# A nanobody against a Legionella ThiJ/PfpI family protease

The starting design is a nanobody (VHH) modelled against the C-terminal tail and nearby loops of its target, a ThiJ/PfpI family intracellular protease from Legionella.

Target sequence: MASLDGLKIAILLTDGFEQVEMVKPREALQSLGAQTFLISNKASVQGWNHTEKADFFKVDVFLENANPNEYDALLLPGGVRNPDTLRTIPEAIDFIKNIHEHHKVIGAICHGPWLLINAKIINARRLTSWPSIKIDLINAGGTWINRSVVQDRNIVTSRKPEDIPDFNQVLIEQLINYKKHHSHMKIEF

Starting binder: QVQLQESGGGSVQPGGSLTLSCAASGYLSSDISMGWFRQAPGKENEGVAAISGIDGTPTYADSVKGRFTISRDNAKDTVYLRMNSLKPEDTAIYYCASLDIRGRLVLGIFYWGQGTQVTVSS

This is the structural model for those sequences.
Amino acid sequence: MASLDGLKIAILLTDGFEQVEMVKPREALQSLGAQTFLISNKASVQGWNHTEKADFFKVDVFLENANPNEYDALLLPGGVRNPDTLRTIPEAIDFIKNIHEHHKVIGAICHGPWLLINAKIINARRLTSWPSIKIDLINAGGTWINRSVVQDRNIVTSRKPEDIPDFNQVLIEQLINYKKHHSHMKIEF
Amino acid sequence: QVQLQESGGGSVQPGGSLTLSCAASGYLSSDISMGWFRQAPGKENEGVAAISGIDGTPTYADSVKGRFTISRDNAKDTVYLRMNSLKPEDTAIYYCASLDIRGRLVLGIFYWGQGTQVTVSS
Repeated sequence: MASLDGLKIAILLTDGFEQVEMVKPREALQSLGAQTFLISNKASVQGWNHTEKADFFKVDVFLENANPNEYDALLLPGGVRNPDTLRTIPEAIDFIKNIHEHHKVIGAICHGPWLLINAKIINARRLTSWPSIKIDLINAGGTWINRSVVQDRNIVTSRKPEDIPDFNQVLIEQLINYKKHHSHMKIEF
Repeated sequence: QVQLQESGGGSVQPGGSLTLSCAASGYLSSDISMGWFRQAPGKENEGVAAISGIDGTPTYADSVKGRFTISRDNAKDTVYLRMNSLKPEDTAIYYCASLDIRGRLVLGIFYWGQGTQVTVSS
């Protein structure tokens, strides 16, 4: 069954992302019929397995050309270098802000939640992350919860690769609800 | 995780009354708005009523205004929909939801309940 047919998922990343935190969520969403798009400031991006370089992936859309209105959801994989670089790029932050302003699902895992700090969208939010950035999230006004997945409204967060199955389950549930209800729902009372 | 659970559905004759309840479990901010949506067989989901988390202002669909009343008990994390003067056209699955609303415009829906059936027939 193609539960996510017609949905377009943005995956925003650059070099140094934790490879499984991109590949496994992408595979799960694609297996249900979603289209996924790697979006980056580079033409090709390299994944990492912890501290070791891994595979290169061709980017589908250059960030400078990416229109956030074309996407139904956003994924922010972790790794350290990836979000550390992206958080300094104004276009990346603006992309995230636009997705959030339209109440679209944002999934962020590991160090990916650093980007939510720079987007200034975590005040009074419950979320999680890789443990080492817990204090950063608290200082930005969030409530850090030590669970495999935390959802607060449109923001879904997880800590590490072992959490990916739970992360995927919540993302899929939210996207199925989005597709089921928004495509046939009146938008006014 | 936030879970919304509806109750109070059932069968009633035209002109009858029912009250639906929606209990929230998990963390739910008191300033988030809550609402009721319904889906009749073969029809689109439609908004029924909402209550603002900020000031408690209710909003109603024109088709139910004057017959339905939404209320919220923040101490119990429960939202109610009192339905009077029920018509066969009110037959549907009723869903509780948490949402962001501006006036009558739904800006986003974050959590959904599983639904409770309301059937109005003679």

All structures and binding outcomes here are computational estimates, and none has been measured. Numbering is sequential along each chain, not by an antibody scheme, and residues belong to the binder unless marked as the target's.

The binder's CDR3 loop pairs backbone to backbone with target Ile187 and Phe189, while side chains from CDR2, CDR3 and the framework gather around target Met185 and Phe189. CDR3 also meets target His103 and Arg153, and CDR1 rests against target Arg126 and Arg153.

## CDR3 and its neighbours

Leu105 grazes target Ile187 and Glu188, while Tyr111 lies against target Gln151 and Arg153 and hydrogen-bonds to the latter's backbone. Is glutamine in place of Leu105, with asparagine in place of Tyr111, a gain, a loss or a wash? A predicted loss. No reliable pose emerges, perhaps because asparagine cannot match the tyrosine's reach.

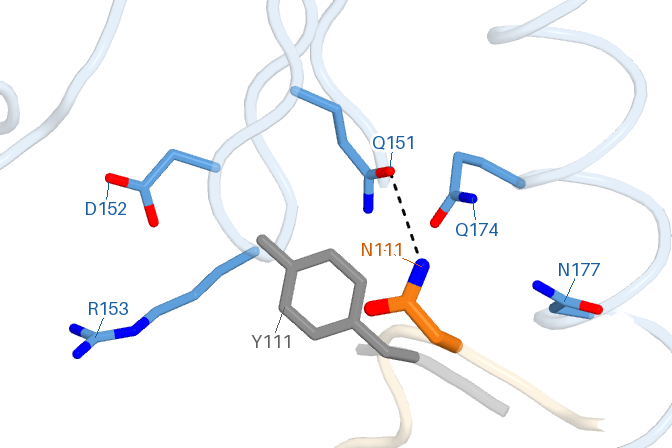
Asparagine (orange) in place of Tyr111 (gray), with target residues including Gln151 and Arg153 in blue. Dashes in these pictures mark polar contacts in a single prediction; only those that persist from model to model count as bonds in the text.

Tyr27 rests on target Arg126. Could phenylalanine there, with asparagine in place of the lightly engaged Leu105, tighten the hold? No, the predicted hold stays similar, and neither is kept. Both positions retain their contacts, suggesting that the hydroxyl of Tyr27 adds little.

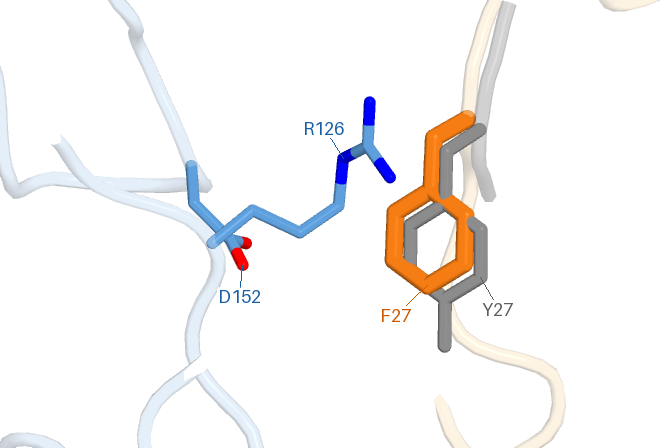
Phenylalanine in place of Tyr27, near target Arg126 and Asp152.

Phe110 sits against target His103 and Arg153, sharing the arginine with Tyr111. Will the target be bound less tightly with tryptophan in place of Phe110, phenylalanine in place of Tyr111 and tyrosine in place of Leu105? Yes, far less tightly in the prediction, which cannot place the binder with confidence. Extra bulk at 110 or the missing hydroxyl at 111 could contribute.

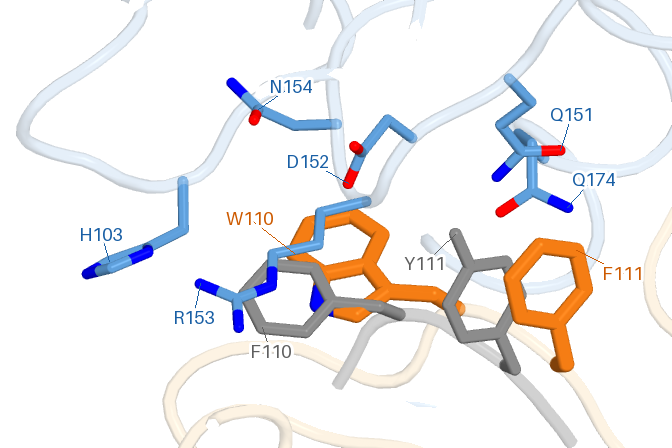
Tryptophan in place of Phe110 and phenylalanine in place of Tyr111, near target His103 and Arg153.

Arg104 lies against target Phe189 and hydrogen-bonds to its backbone, while Gly108 brushes target His103. Does alanine in place of both count as a gain of binding? No, it is predicted to lose binding. Ala104 keeps only the bond between backbones. Ala108 now presses on target His103, but Asp100 and Phe110 stop packing there and Ile101 leaves target Phe189, so the loop may have shifted.

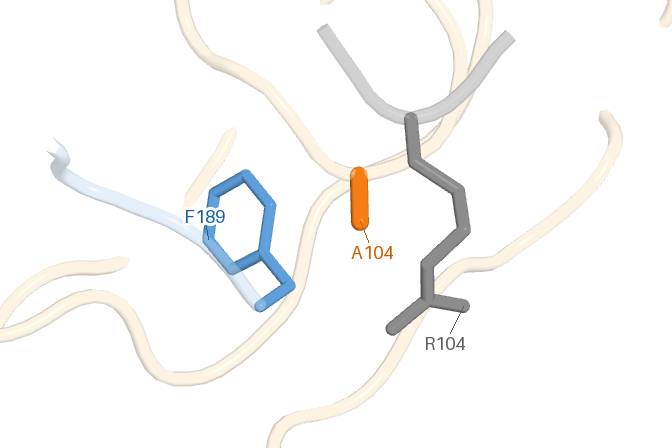
Alanine in place of Arg104, beside target Phe189.

Thr59, Arg104 and Val106 all touch target Phe189, and Val106 also pairs with target Ile187. Would binding be better or worse with methionine in place of Thr59, phenylalanine in place of Arg104 and leucine in place of Val106? Far worse, as computed. The pose is uncertain, though these bulky hydrophobic groups may crowd the tail.

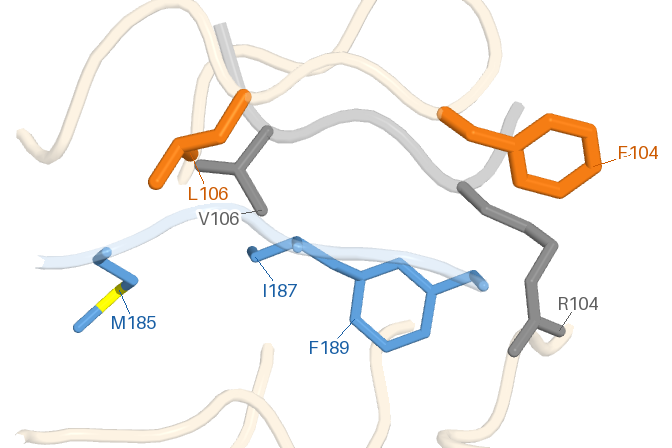
Leucine in place of Val106 and phenylalanine in place of Arg104, near target Ile187 and Phe189.

Ala50 touches target Phe189, and Tyr111 holds target Gln151 and Arg153. How do threonine in place of Ala50 and valine in place of Tyr111 affect recognition? Predicted recognition suffers badly, leaving no trustworthy pose. Every replacement of Tyr111 has accompanied a loss, which suggests it matters, although none came alone.

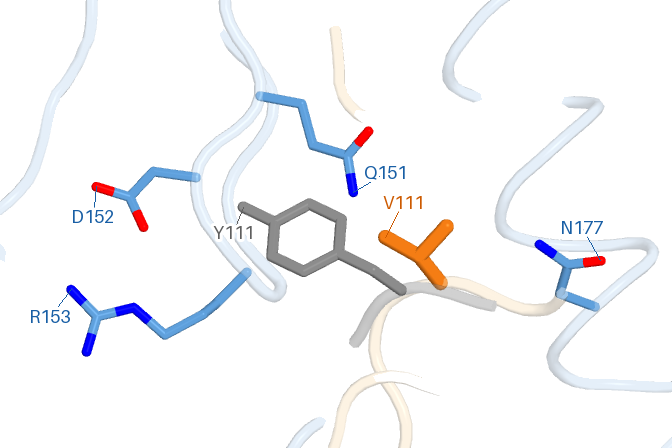
Valine in place of Tyr111, near target Gln151 and Arg153.

## Around target His103 and Arg153

Asp100 hydrogen-bonds to target His103, Phe110 leans on the same histidine, and Val106 pairs with target Ile187. Do glutamate in place of Asp100, proline in place of Val106 and tyrosine in place of Phe110 make a gain, a loss or a wash? A predicted gain, and this design replaces the start as the running best.

Tyr110 hydrogen-bonds to target His103 and, through its backbone, target Gln151, while packing against target Arg153 and Asn154. Glu100 touches the histidine without a hydrogen bond. Pro106, lacking an amide hydrogen, loses the backbone pairing but contacts target His181 and Phe189. The tyrosine's new bonds may outweigh those losses, though its effect is not isolated.

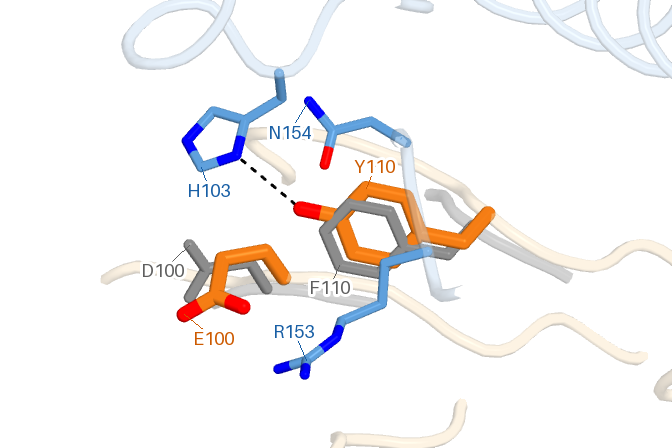
Tyrosine in place of Phe110 and glutamate in place of Asp100, near target His103, Arg153 and Asn154.

Ser29 skims target Arg153, and Ile32 rests against it. Could alanine in place of Ser29 and leucine in place of Ile32 give a tighter hold? Yes, the modelled hold tightens, and both join the running best. Their own contacts are unchanged and do not explain it. Elsewhere, Asn45 and Tyr95 engage target His181 as Pro106 and Ile109 release it, and Tyr110 takes over packing against target His103 from Glu100.

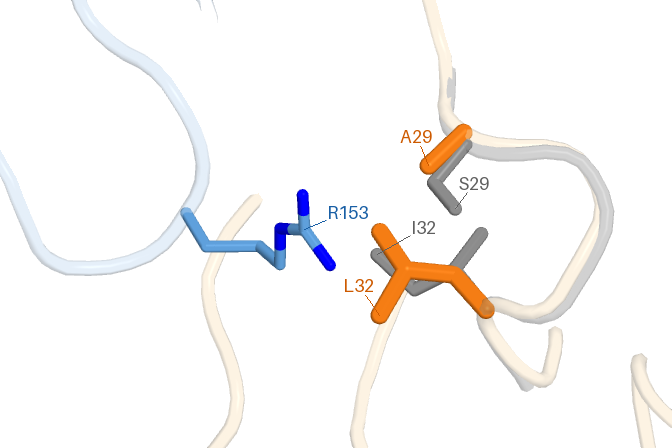
Leucine in place of Ile32 and alanine in place of Ser29, beside target Arg153.

Tyr27 still meets target Arg126, and Gly108 just reaches target His103. Will phenylalanine in place of Tyr27 and asparagine in place of Gly108 loosen binding? Yes, it is expected to be far looser. Phe27 keeps its contact, Asn108 bonds to the backbone of target His103, and Asp31 gains a salt bridge to target Arg153. However, Asn45 and Tyr95 let go of target His181. Since Phe27 was tolerated earlier, the side chain at 108 is the likelier cause.

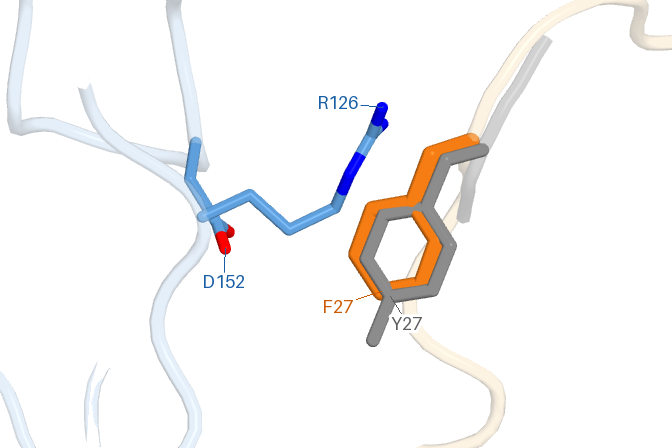
Phenylalanine in place of Tyr27, with target Arg126 and Asp152.

Leu32 and Tyr110 both contact target Arg153, and the tyrosine bonds to target His103. Is methionine in place of Leu32, with histidine in place of Tyr110, a gain-of-binding design? No, predicted binding falls sharply. Both still touch the arginine, but His110 loses target His103, probably because it is shorter.

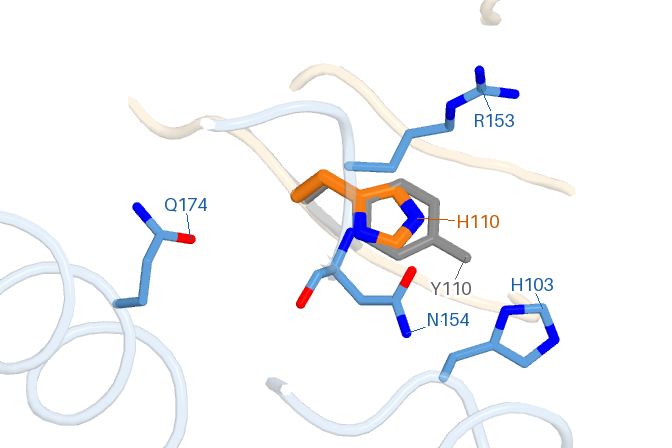
Histidine in place of Tyr110, near target His103, Arg153 and Asn154.

Gly108 and Tyr110 both border target His103. Would the binder do better or worse with aspartate in place of Gly108 and leucine in place of Tyr110? Much worse, by prediction. No dependable pose is found, but leucine cannot supply the tyrosine's side-chain hydrogen bond, and aspartate may disturb a loop that needs glycine.

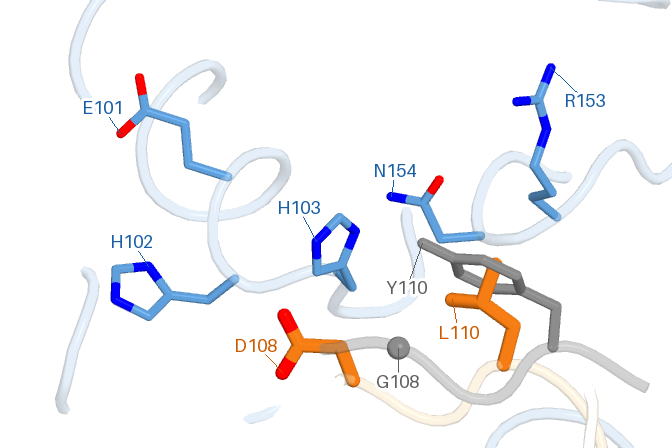
Leucine in place of Tyr110 and aspartate in place of Gly108, near target His103 and Arg153.

## The target's tail and the interface rim

Ile101 contacts target Phe189, and Ile109 now contacts target His182. What happens to recognition with leucine in place of Ile101 and valine in place of Ile109? Predicted recognition improves, and both carry forward. Leu101 stays on the phenylalanine, Val109 eases off the histidine, and Gln1 gains hydrogen bonds to the backbone of target Val149 and Gln151. The binder may be settling into a better position.

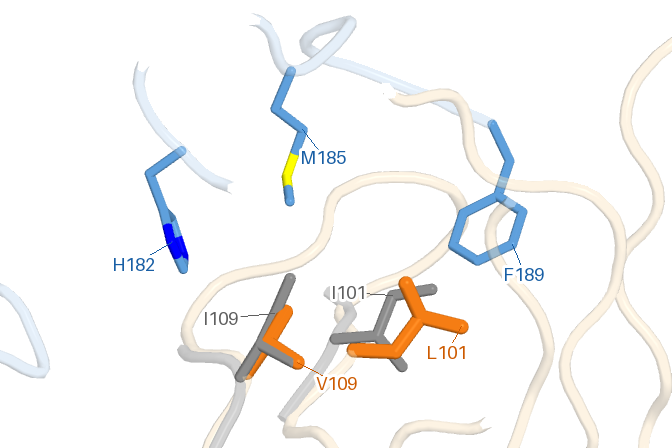
Leucine in place of Ile101 and valine in place of Ile109, near target His182, Met185 and Phe189.

Leu99 and Pro106 both touch target Phe189. Are phenylalanine in place of Leu99 and isoleucine in place of Pro106 a gain, a loss or a wash? A computed gain, giving a new running best. Phe99 keeps that contact, while Ile106 restores the backbone bond to target Ile187 and packs against both tail residues. Renewed pairing and aromatic packing could each help.

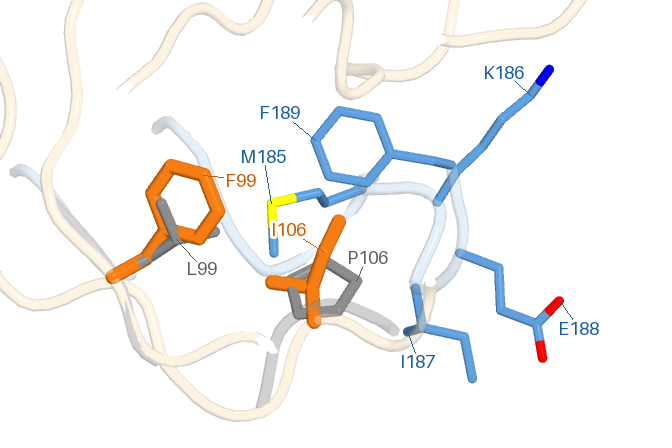
Isoleucine in place of Pro106 and phenylalanine in place of Leu99, near target Ile187 and Phe189.

Tyr27 lies on target Arg126, and Leu105 now on target Ile187. Could tryptophan in place of Tyr27 and phenylalanine in place of Leu105 strengthen the hold? No, the expected hold is similar, so neither is kept. Trp27 adds target Asp152 and Phe105 moves to target Glu188, apparently for no net benefit.

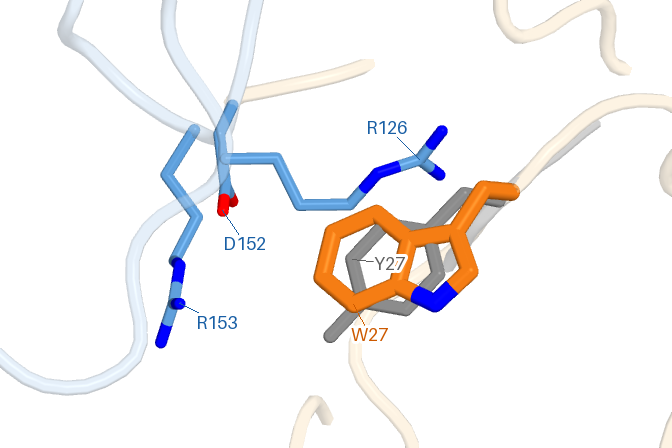
Tryptophan in place of Tyr27, near target Arg126 and Asp152.

Arg104 grips target Phe189, next to Leu105 on target Ile187. Will the target be held less tightly with lysine in place of Arg104 and threonine in place of Leu105? No, about equally tightly in the model, and the running best stands. Lys104 keeps the packing and backbone pairing but loses a hydrogen bond, perhaps offset by one from Thr105 to target Glu188.

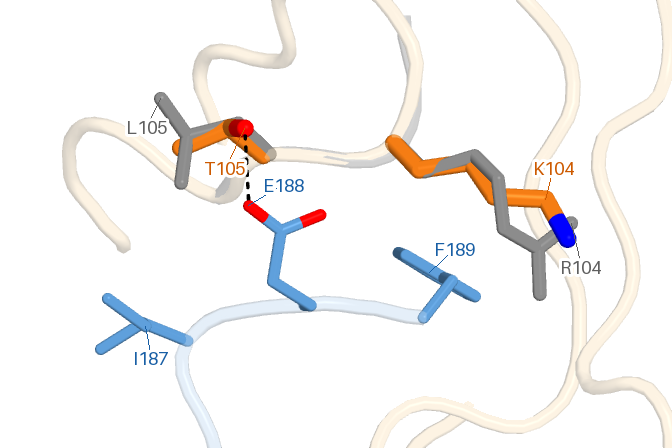
Lysine in place of Arg104 and threonine in place of Leu105, near target Ile187, Glu188 and Phe189.

## The whole interface

The best design overall, predicted to bind far better than the start, carries Ala29, Leu32, Phe99, Glu100, Leu101, Ile106, Val109 and Tyr110.

Final binder: QVQLQESGGGSVQPGGSLTLSCAASGYLASDLSMGWFRQAPGKENEGVAAISGIDGTPTYADSVKGRFTISRDNAKDTVYLRMNSLKPEDTAIYYCASFELRGRLILGVYYWGQGTQVTVSS

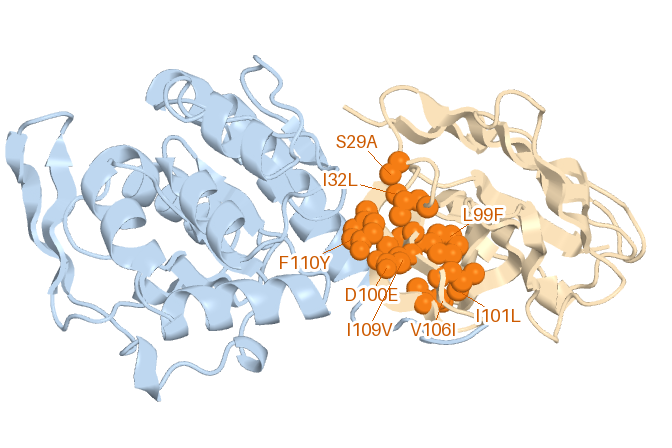
The final complex, with the target pale blue, the binder pale orange and side chains that differ from the start as orange spheres.

The predictions favor hydrophobic side chains at 99, 101 and 106 around target Phe189, a long basic residue at 104, and backbone pairing from 104 and 106 to the tail. Framework residues, never varied, extend the grip: Asn45, Tyr95 and Trp112 meet target His181, and Glu46 forms a salt bridge with target Lys186.

At the target's loops, they favor Tyr110 bonding to target His103, with Tyr111 and Leu32 against target Arg153. Position 27 appears to accept other aromatic rings, and 105 tolerates polar or hydrophobic residues. The predictions discourage a side chain at 108, shorter residues at 110, replacing Tyr111, and extra bulk at 50 or 59, although each warning rests on substitutions made in combination.